Changing a minibinder against a peptidase M15A domain

The surface this binder covers consists of a long loop near the target's N-terminus, a second short loop, and one face of the helix that follows, which carries a tyrosine and several arginines. The target is a peptidase M15A C-terminal domain-containing protein from a marine sediment metagenome. The binder has 93 residues and initially docks mainly through its second and third helices.

Target sequence: MSTKESINDFQISRNFNLREFISPDNDEVKIDYRLVVICERLRRELDTPIIVTSGYRTKAHNKRVGGSKNSYHIEGLAADMIAKGVSLRKLFIKATKIKGVGGLGWYQDSHIHIDLRKNRVYWIKLKNEPIKYFEHFVGAISYYSAKTIAKIIL

Starting binder: MRRRRRRSRSSRRSLRRRVNELIDEVSESVRILIERHVDVTDDFLRRFAESYADEVEELSDDEDLEAAIEDAEFFLSDIERVNDYRRRRRRRR

In silico complex, binder last:
């Protein structure tokens, strides 16, 4: 019954421990320091805890949660997160201003996804809607607003 | 209050020098840890040390350099704590 929990209890920055990025199915973890820098910058600029809801994923776990076959989570290059006491809208907007953020996904009422892919891309996942991708911030925000305003009107 | 951001050539050179030292210290500490504990998750340690070096070489802002220094110091402190705990358990009691 060998486990590696002790090695994964490892402070890797001022506010983040390696354990926060572990795949929940085992004790494996991979993480790129650039992702930690982004998390720390978000923590500092929002002045509130950033809660990593999903970090590294094994291939098995990624498949189980319906993740893409080529998910950046599998390589330790992505994190899903929320910010304590801060709306997902505010977290999403702040993340657009952080150097190094490539993929930036907003899952309505759930979390924000950040990854280190080379080229910036945005997406919005609304309840009962397919994911919609955008190359520009304004497109993503306009889509979110249009869908949510239409609900209020209707 | 907190310190105000001021342009200082001397202060920036000091931060850069410290970060450059930490690149080497992080890499060396990881190398030693891997040599002593072969079954550590080598992918994590190697990737973290490499990505630390790559990232901090591109940093130029003082706040970013200060943060990178703090991060490495937390990391190195935990390596030292783990190594010290294991030595005490083996030799003293």
């Amino acid at each position: 019954m060998s486990t590696k929990e002790s090695i994964n209890d490892f402070q890797i920055s001022r506010n983040f421990n390696l354990r926060e990025f572990i795949s929940p199915d085992n004790d494996e973890v991979k993480i790129d320091y650039r992702l930690v820098v982004i998390c720390e910058r978000l923590r500092r600029e929002l002045d509130t805890p950033i809660i990593v809801t999903s970090g590294y994923r094994t291939k098995a776990h990624n498949k189980r949660v319906g993740g893409s076959k080529n998910s950046y989570h599998i390589e330790g290059l992505a994190a899903d997160m929320i910010a304590k006491g801060v709306s997902l809208r505010k977290l999403f907007i702040k993340a657009t201003k952080i150097k190094g953020v490539g993929g930036l996904g907003w899952y309505q009422d759930s979390h924000i996804h950040i990854d280190l892919r080379k080229n910036r891309v945005y997406w919005i996942k609304l309840k009962n809607e397919p994911i919609k991708y955008f190359e520009h911030f304004v497109g993503a925000i306009s889509y979110y607003s249009a869908k949510t305003i239409a609900k209020i009107i209707l | 209050m907190r310190r105000r951001r001021r342009r200082s050539r001397s202060s920036r050179r000091s931060l850069r020098r410290r970060v450059n030292e930490l690149i080497d210290e992080v890499s060396e500490s990881v190398r030693i840890l891997i040599e002593r504990h072969v079954d550590v998750t080598d992918d994590f340690l190697r990737r973290f040390a490499e990505s630390y070096a790559d990232e901090v070489e591109e940093l130029s802002d003082d706040e970013d350099l200060e943060a990178a220094i703090e991060d490495a110091e937390f990391f190195l402190s935990d390596i030292e704590r783990v190594n010290d705990y294991r030595r005490r358990r083996r030799r003293r009691r």

All structures and outcomes here are computed, and none has been tested experimentally. Each step modifies the baseline, meaning the best design so far.

The first step, F48V, E55D, E58M and D64V together, is expected to weaken binding greatly. In the binder's second helix, F48 rests against target I12 and Y33, E55 lies along Y33 and R34, and E58 only grazes the target. D64, in the third helix, forms a salt bridge with target R41. The variant has no reliable pose, and although a smaller side chain at 48 and a lost charge at 64 are plausible causes, neither is isolated.

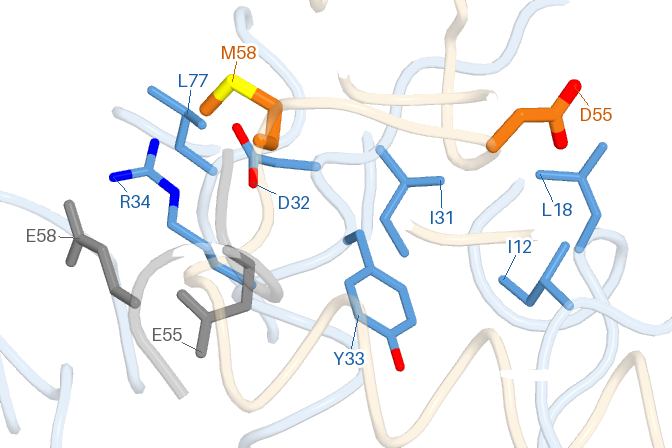
E55D and E58M overlaid on the baseline pose near target D32, Y33 and R34, with old side chains gray, new ones orange and target residues blue. Each close-up shows one of several predicted models, with close polar atoms joined by dashes; the text counts only contacts that most of the models share.

Consider D43W, E55W, D64R and R81K. Predicted affinity is sharply lowered. Binder D43 and R81 have little or no contact to lose, but E55W adds bulk beside target Y33 and R34, and D64R puts a positive charge opposite target R41. Repulsion may contribute, though the model cannot place this variant with confidence.

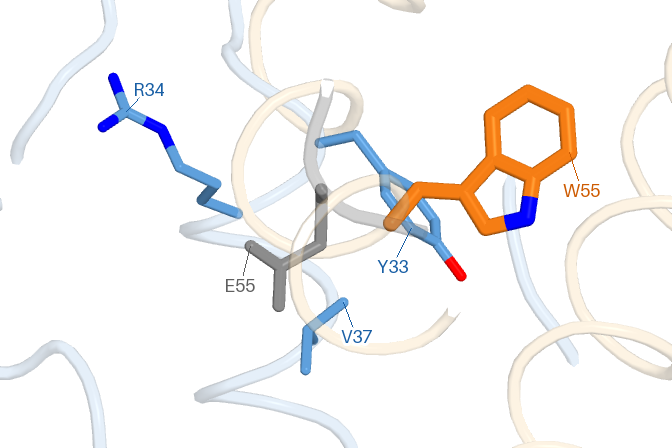
E55W overlaid on the baseline pose beside target Y33, R34 and V37.

For F48Y, the predicted result is a gain in binding over the baseline. The ring still sits against target I12 and Y33, and tyrosine adds a hydrogen bond to the I12 backbone. An exposed loop backbone is a natural partner for a hydroxyl, which probably explains the benefit. Binder R81 also picks up a hydrogen bond to the target's D9 backbone. F48Y is carried forward.

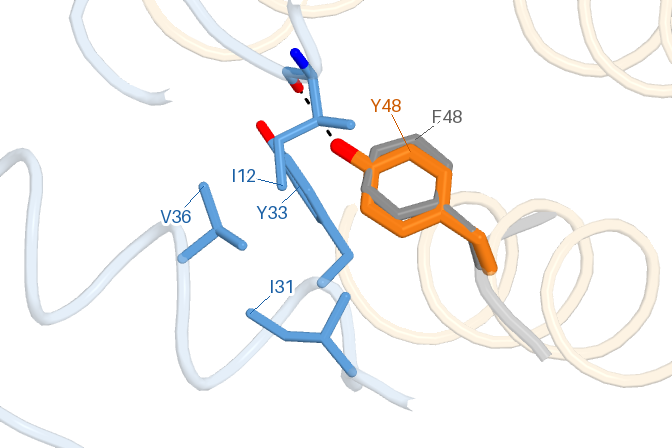
F48Y among target I12, I31, Y33 and V36.

Adding A68Q, F74W, D78N and R86K should make binding much weaker, by prediction. All four are in the third helix, where A68 and R86 only brush the target. F74 covers target Q11, S13 and R14, while D78 touches F10 and Q11 and hydrogen-bonds to the Q11 backbone. Disturbing that pair could loosen the hold on the loop, but there is no dependable pose to check.

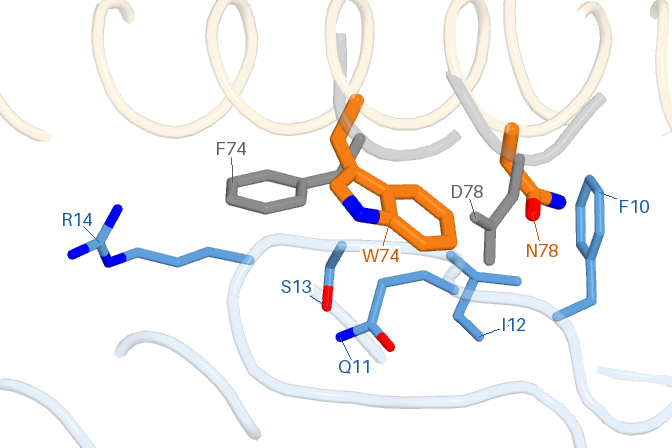
F74W and D78N overlaid on the baseline pose along target F10 to R14.

Following D78I, the binder is predicted to hold the target far less tightly. Isoleucine cannot make aspartate's hydrogen bond to the target's Q11 backbone, and it brings a larger, branched side chain up against F10. The model finds no convincing pose, so the cause stays open.

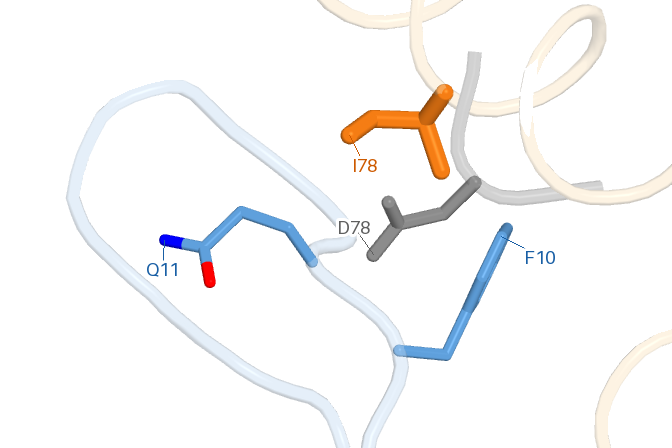
D78I next to target F10 and Q11.

For D64I, computed affinity falls steeply. The salt bridge to target R41 is no longer possible, and the docking becomes uncertain. Since the variants with valine or arginine here also fare badly, I infer that an acid at 64 helps secure the binder on the target's helix.

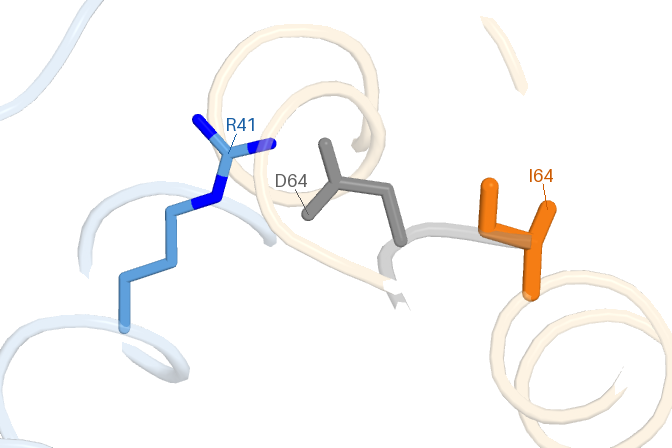
D64I overlaid on the baseline pose opposite target R41.

F74L is expected to weaken binding severely. Phenylalanine lays a flat ring across target Q11, S13 and R14, while the leucine variant has no trustworthy pose. Being hydrophobic is apparently not enough here, and the ring's shape may matter.

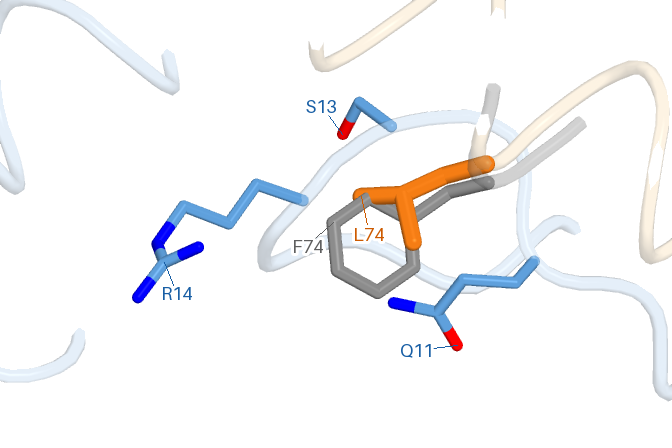
F74L overlaid on the baseline pose beside target Q11, S13 and R14.

Next consider D39T, A67D, F75A and D78S. Modelled affinity is lowered a great deal. Binder D39 has no stable contact and A67 only skims target Y33 and R44, but F75 and D78 both lean on target F10. Trimming both probably leaves that ring poorly covered, though with no firm pose the individual effects cannot be separated.

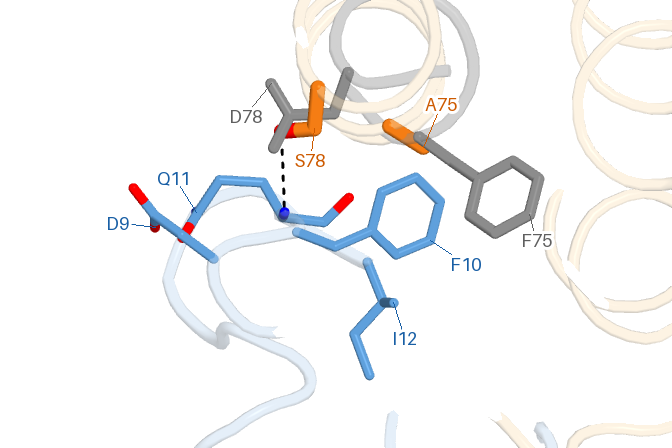
D78S and F75A near target D9, F10, Q11 and I12.

With D78T, the prediction is a loss of binding relative to the baseline. Threonine keeps the contact with target F10 and the hydrogen bond to the Q11 backbone, but packs against Q11 no longer. Binder D71 and R81 also lose their hydrogen bonds to the backbone of target R14 and D9, suggesting a looser fit along the loop.

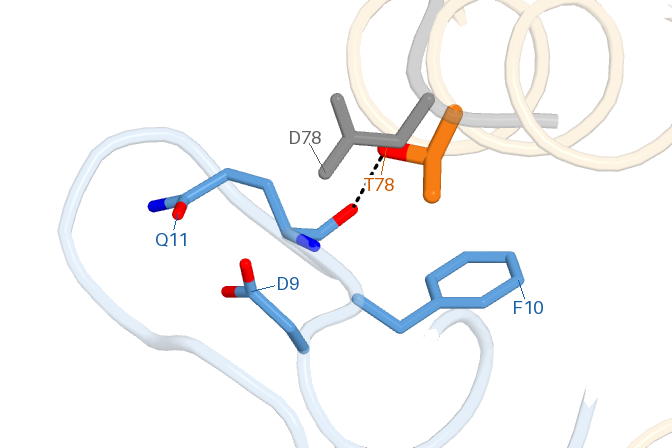
D78T beside target D9, F10 and Q11.

Adding S51L is predicted to make binding far weaker. This small serine in the second helix tucks against target D32 and Y33 and hydrogen-bonds to the Y33 backbone at the start of the helix. Leucine lacks the hydroxyl and probably needs more room than is available, and the variant does not dock reliably.

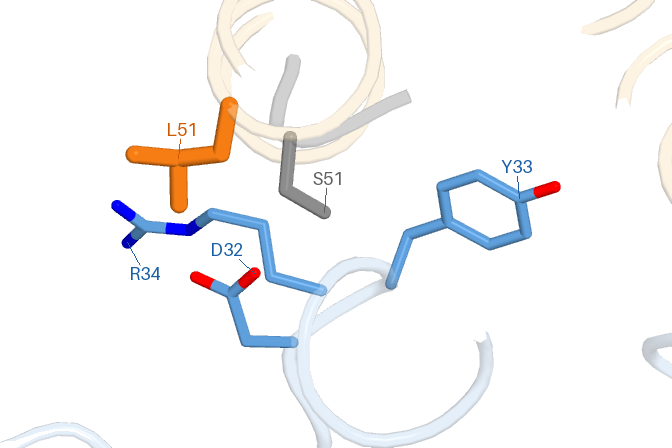
S51L overlaid on the baseline pose near target D32, Y33 and R34.

Following E55Y, the binder should, in the model, bind much more tightly. Both side chains touch target Y33, R34 and V37, so the list of partners does not explain the gain. A tyrosine ring may cover this largely nonpolar patch better than a carboxylate. Elsewhere, binder Y48 gains contact with target I31, while Y48 and D71 lose their hydrogen bonds to the loop backbone. E55Y joins the baseline.

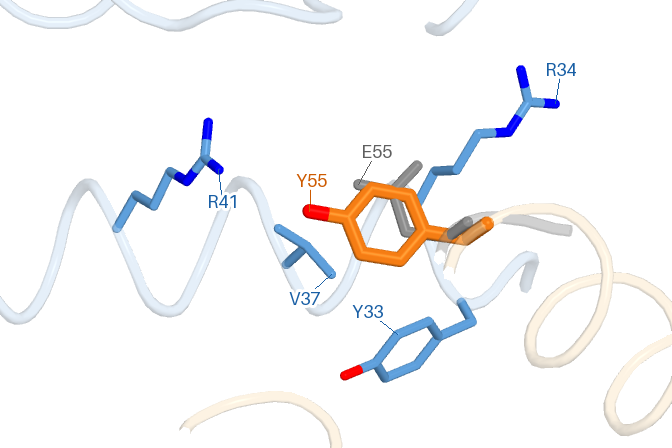
E55Y against target Y33, R34, V37 and R41.

For D71H, predicted affinity drops a long way. Like aspartate, histidine touches target S13 and Y33 and hydrogen-bonds to Y33. However, the pose shifts, and binder F75 loses a backbone hydrogen bond with target Q11 even as Y48 and R81 regain theirs to the loop. The larger ring may be displacing the third helix, but the contacts do not clearly account for the loss.

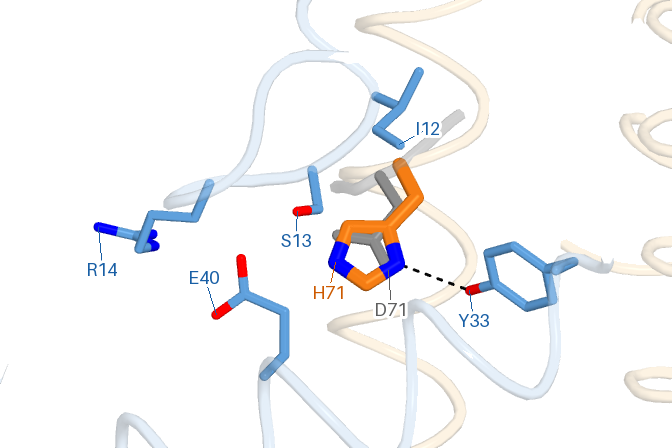
D71H among target I12, S13, R14, Y33 and E40.

R7V, F44A, A67E and R86L together are expected to improve binding. Binder position 7 stays out of contact, and L86 only grazes target E5 and I7. F44A gives up target L18, K30 and I31, keeping just V29, while E67 forms salt bridges with target R41 and R44. The binder shifts, bringing its L45 onto target F10 and restoring the Y48 hydrogen bond to I12. The salt bridges are an appealing explanation, but this step cannot assign credit. All four changes are kept.

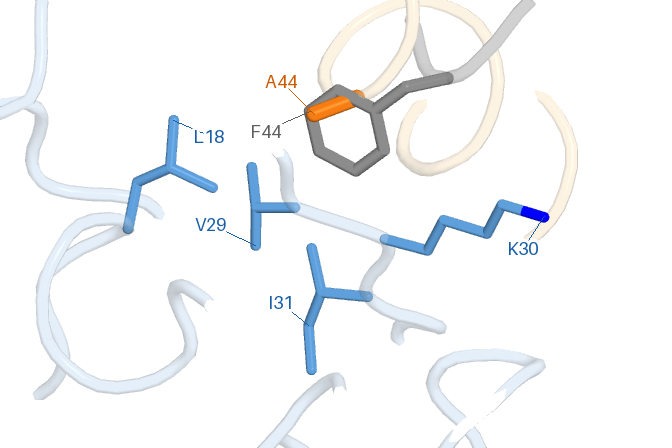
F44A beside target L18, V29, K30 and I31.

Now consider T41H with E67D. Computed affinity is raised. In the binder's loop, T41 makes a backbone hydrogen bond with target E5, whereas H41 reaches target S6, L18, D27 and V29 and hydrogen-bonds to N8, perhaps using space vacated by F44A. D67 retains the salt bridges to both arginines. Binder D39 and Y85 also gain contacts with target I7, and E63 pairs with target R44. Both changes enter the baseline, with their separate contributions unknown.

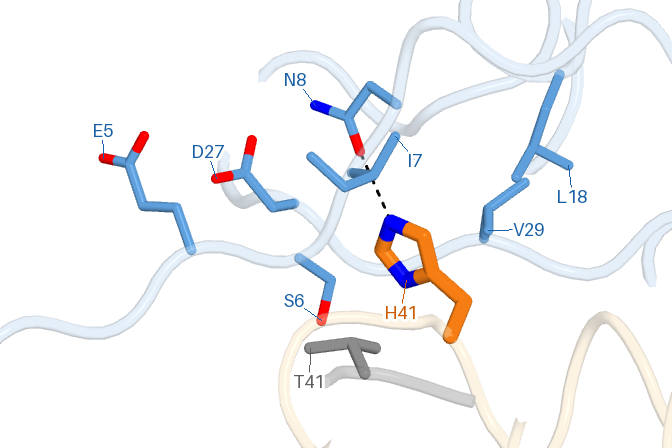
T41H among target E5, S6, I7, N8, L18, D27 and V29.

For D78V, the predicted result is rough parity in binding, so aspartate stays. Valine touches target F10 and Q11 without the backbone hydrogen bond. That bond cannot be the whole story at 78, since threonine keeps it and does worse than its own baseline. Valine may fit where isoleucine does not, or the interface, altered since those steps, may be more forgiving.

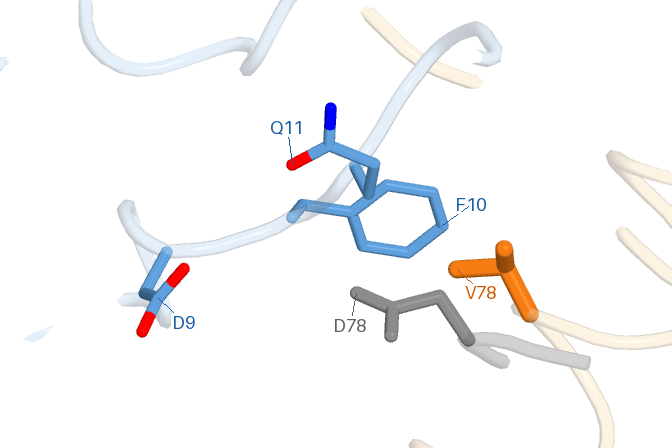
D78V near target D9, F10 and Q11.

Adding R89H should make predicted binding about the same, and it is not kept. Near the end of the third helix, arginine only brushes target I7 and histidine makes no lasting contact, so little seems to be at stake.

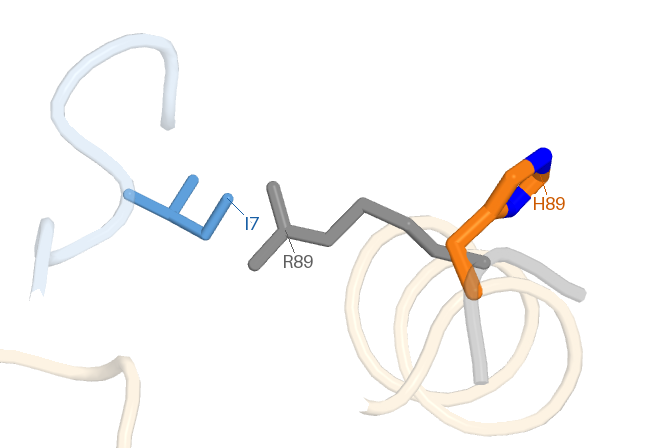
R89H near target I7.

Following D67K, the binder is predicted to bind less tightly. The salt bridges to target R41 and R44 disappear, lysine sits close to the like charge of R44, and binder E63 loses its own bridge to that arginine. This supports a preference for negative charge here.

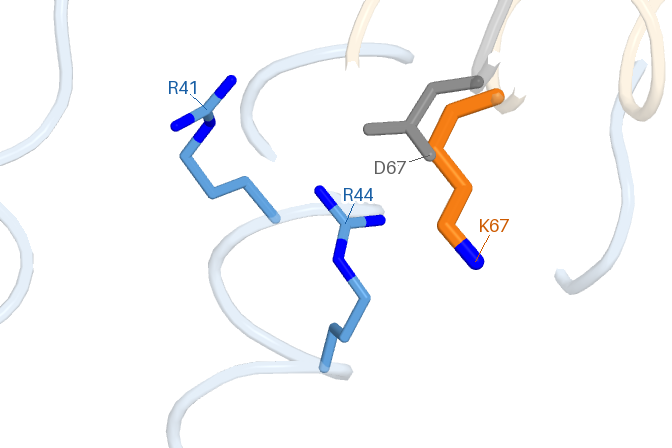
D67K opposite target R41 and R44.

The best design is therefore the one completed by T41H and E67D. It carries R7V, T41H, F44A, F48Y, E55Y, A67D and R86L, has a confidently modelled interface, and is predicted to bind far better than the start.

Best binder: MRRRRRVSRSSRRSLRRRVNELIDEVSESVRILIERHVDVHDDALRRYAESYADYVEELSDDEDLEDAIEDAEFFLSDIERVNDYLRRRRRRR

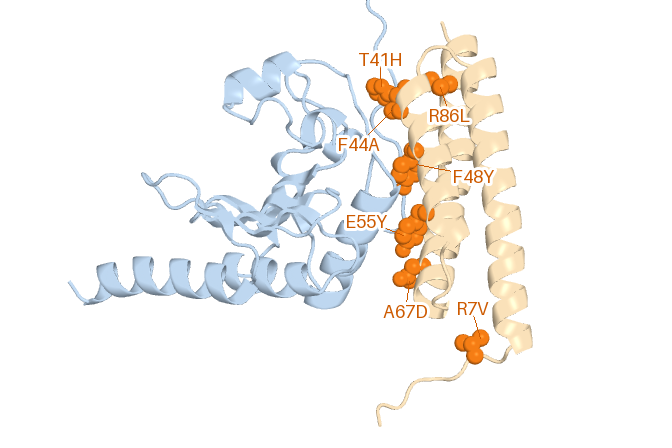
The whole final complex, with the target pale blue, the binder pale orange and side chains that differ from the start shown as orange spheres.

Against the target's helix, the predictions favor tyrosine at binder 55 over Y33, R34 and V37, a small serine at 51 by the Y33 backbone, and acids at 64 and 67 facing R41 and R44. Along the target's long loop, they favor tyrosine at binder 48 for packing and hydrogen bonding at I12, aspartate at 71 between S13 and Y33, and phenylalanine at 74 over S13 and R14. Aspartate is the safest choice at 78, with valine tolerated in the best design. Nonpolar binder residues, including L45, F75 and I79, surround target F10, and histidine at 41 with alanine at 44 is supported only in combination with other changes. The predictions argue against positive charge opposite the arginines, isoleucine at 64, leucine at 51 or 74, histidine at 71, and isoleucine or threonine at 78.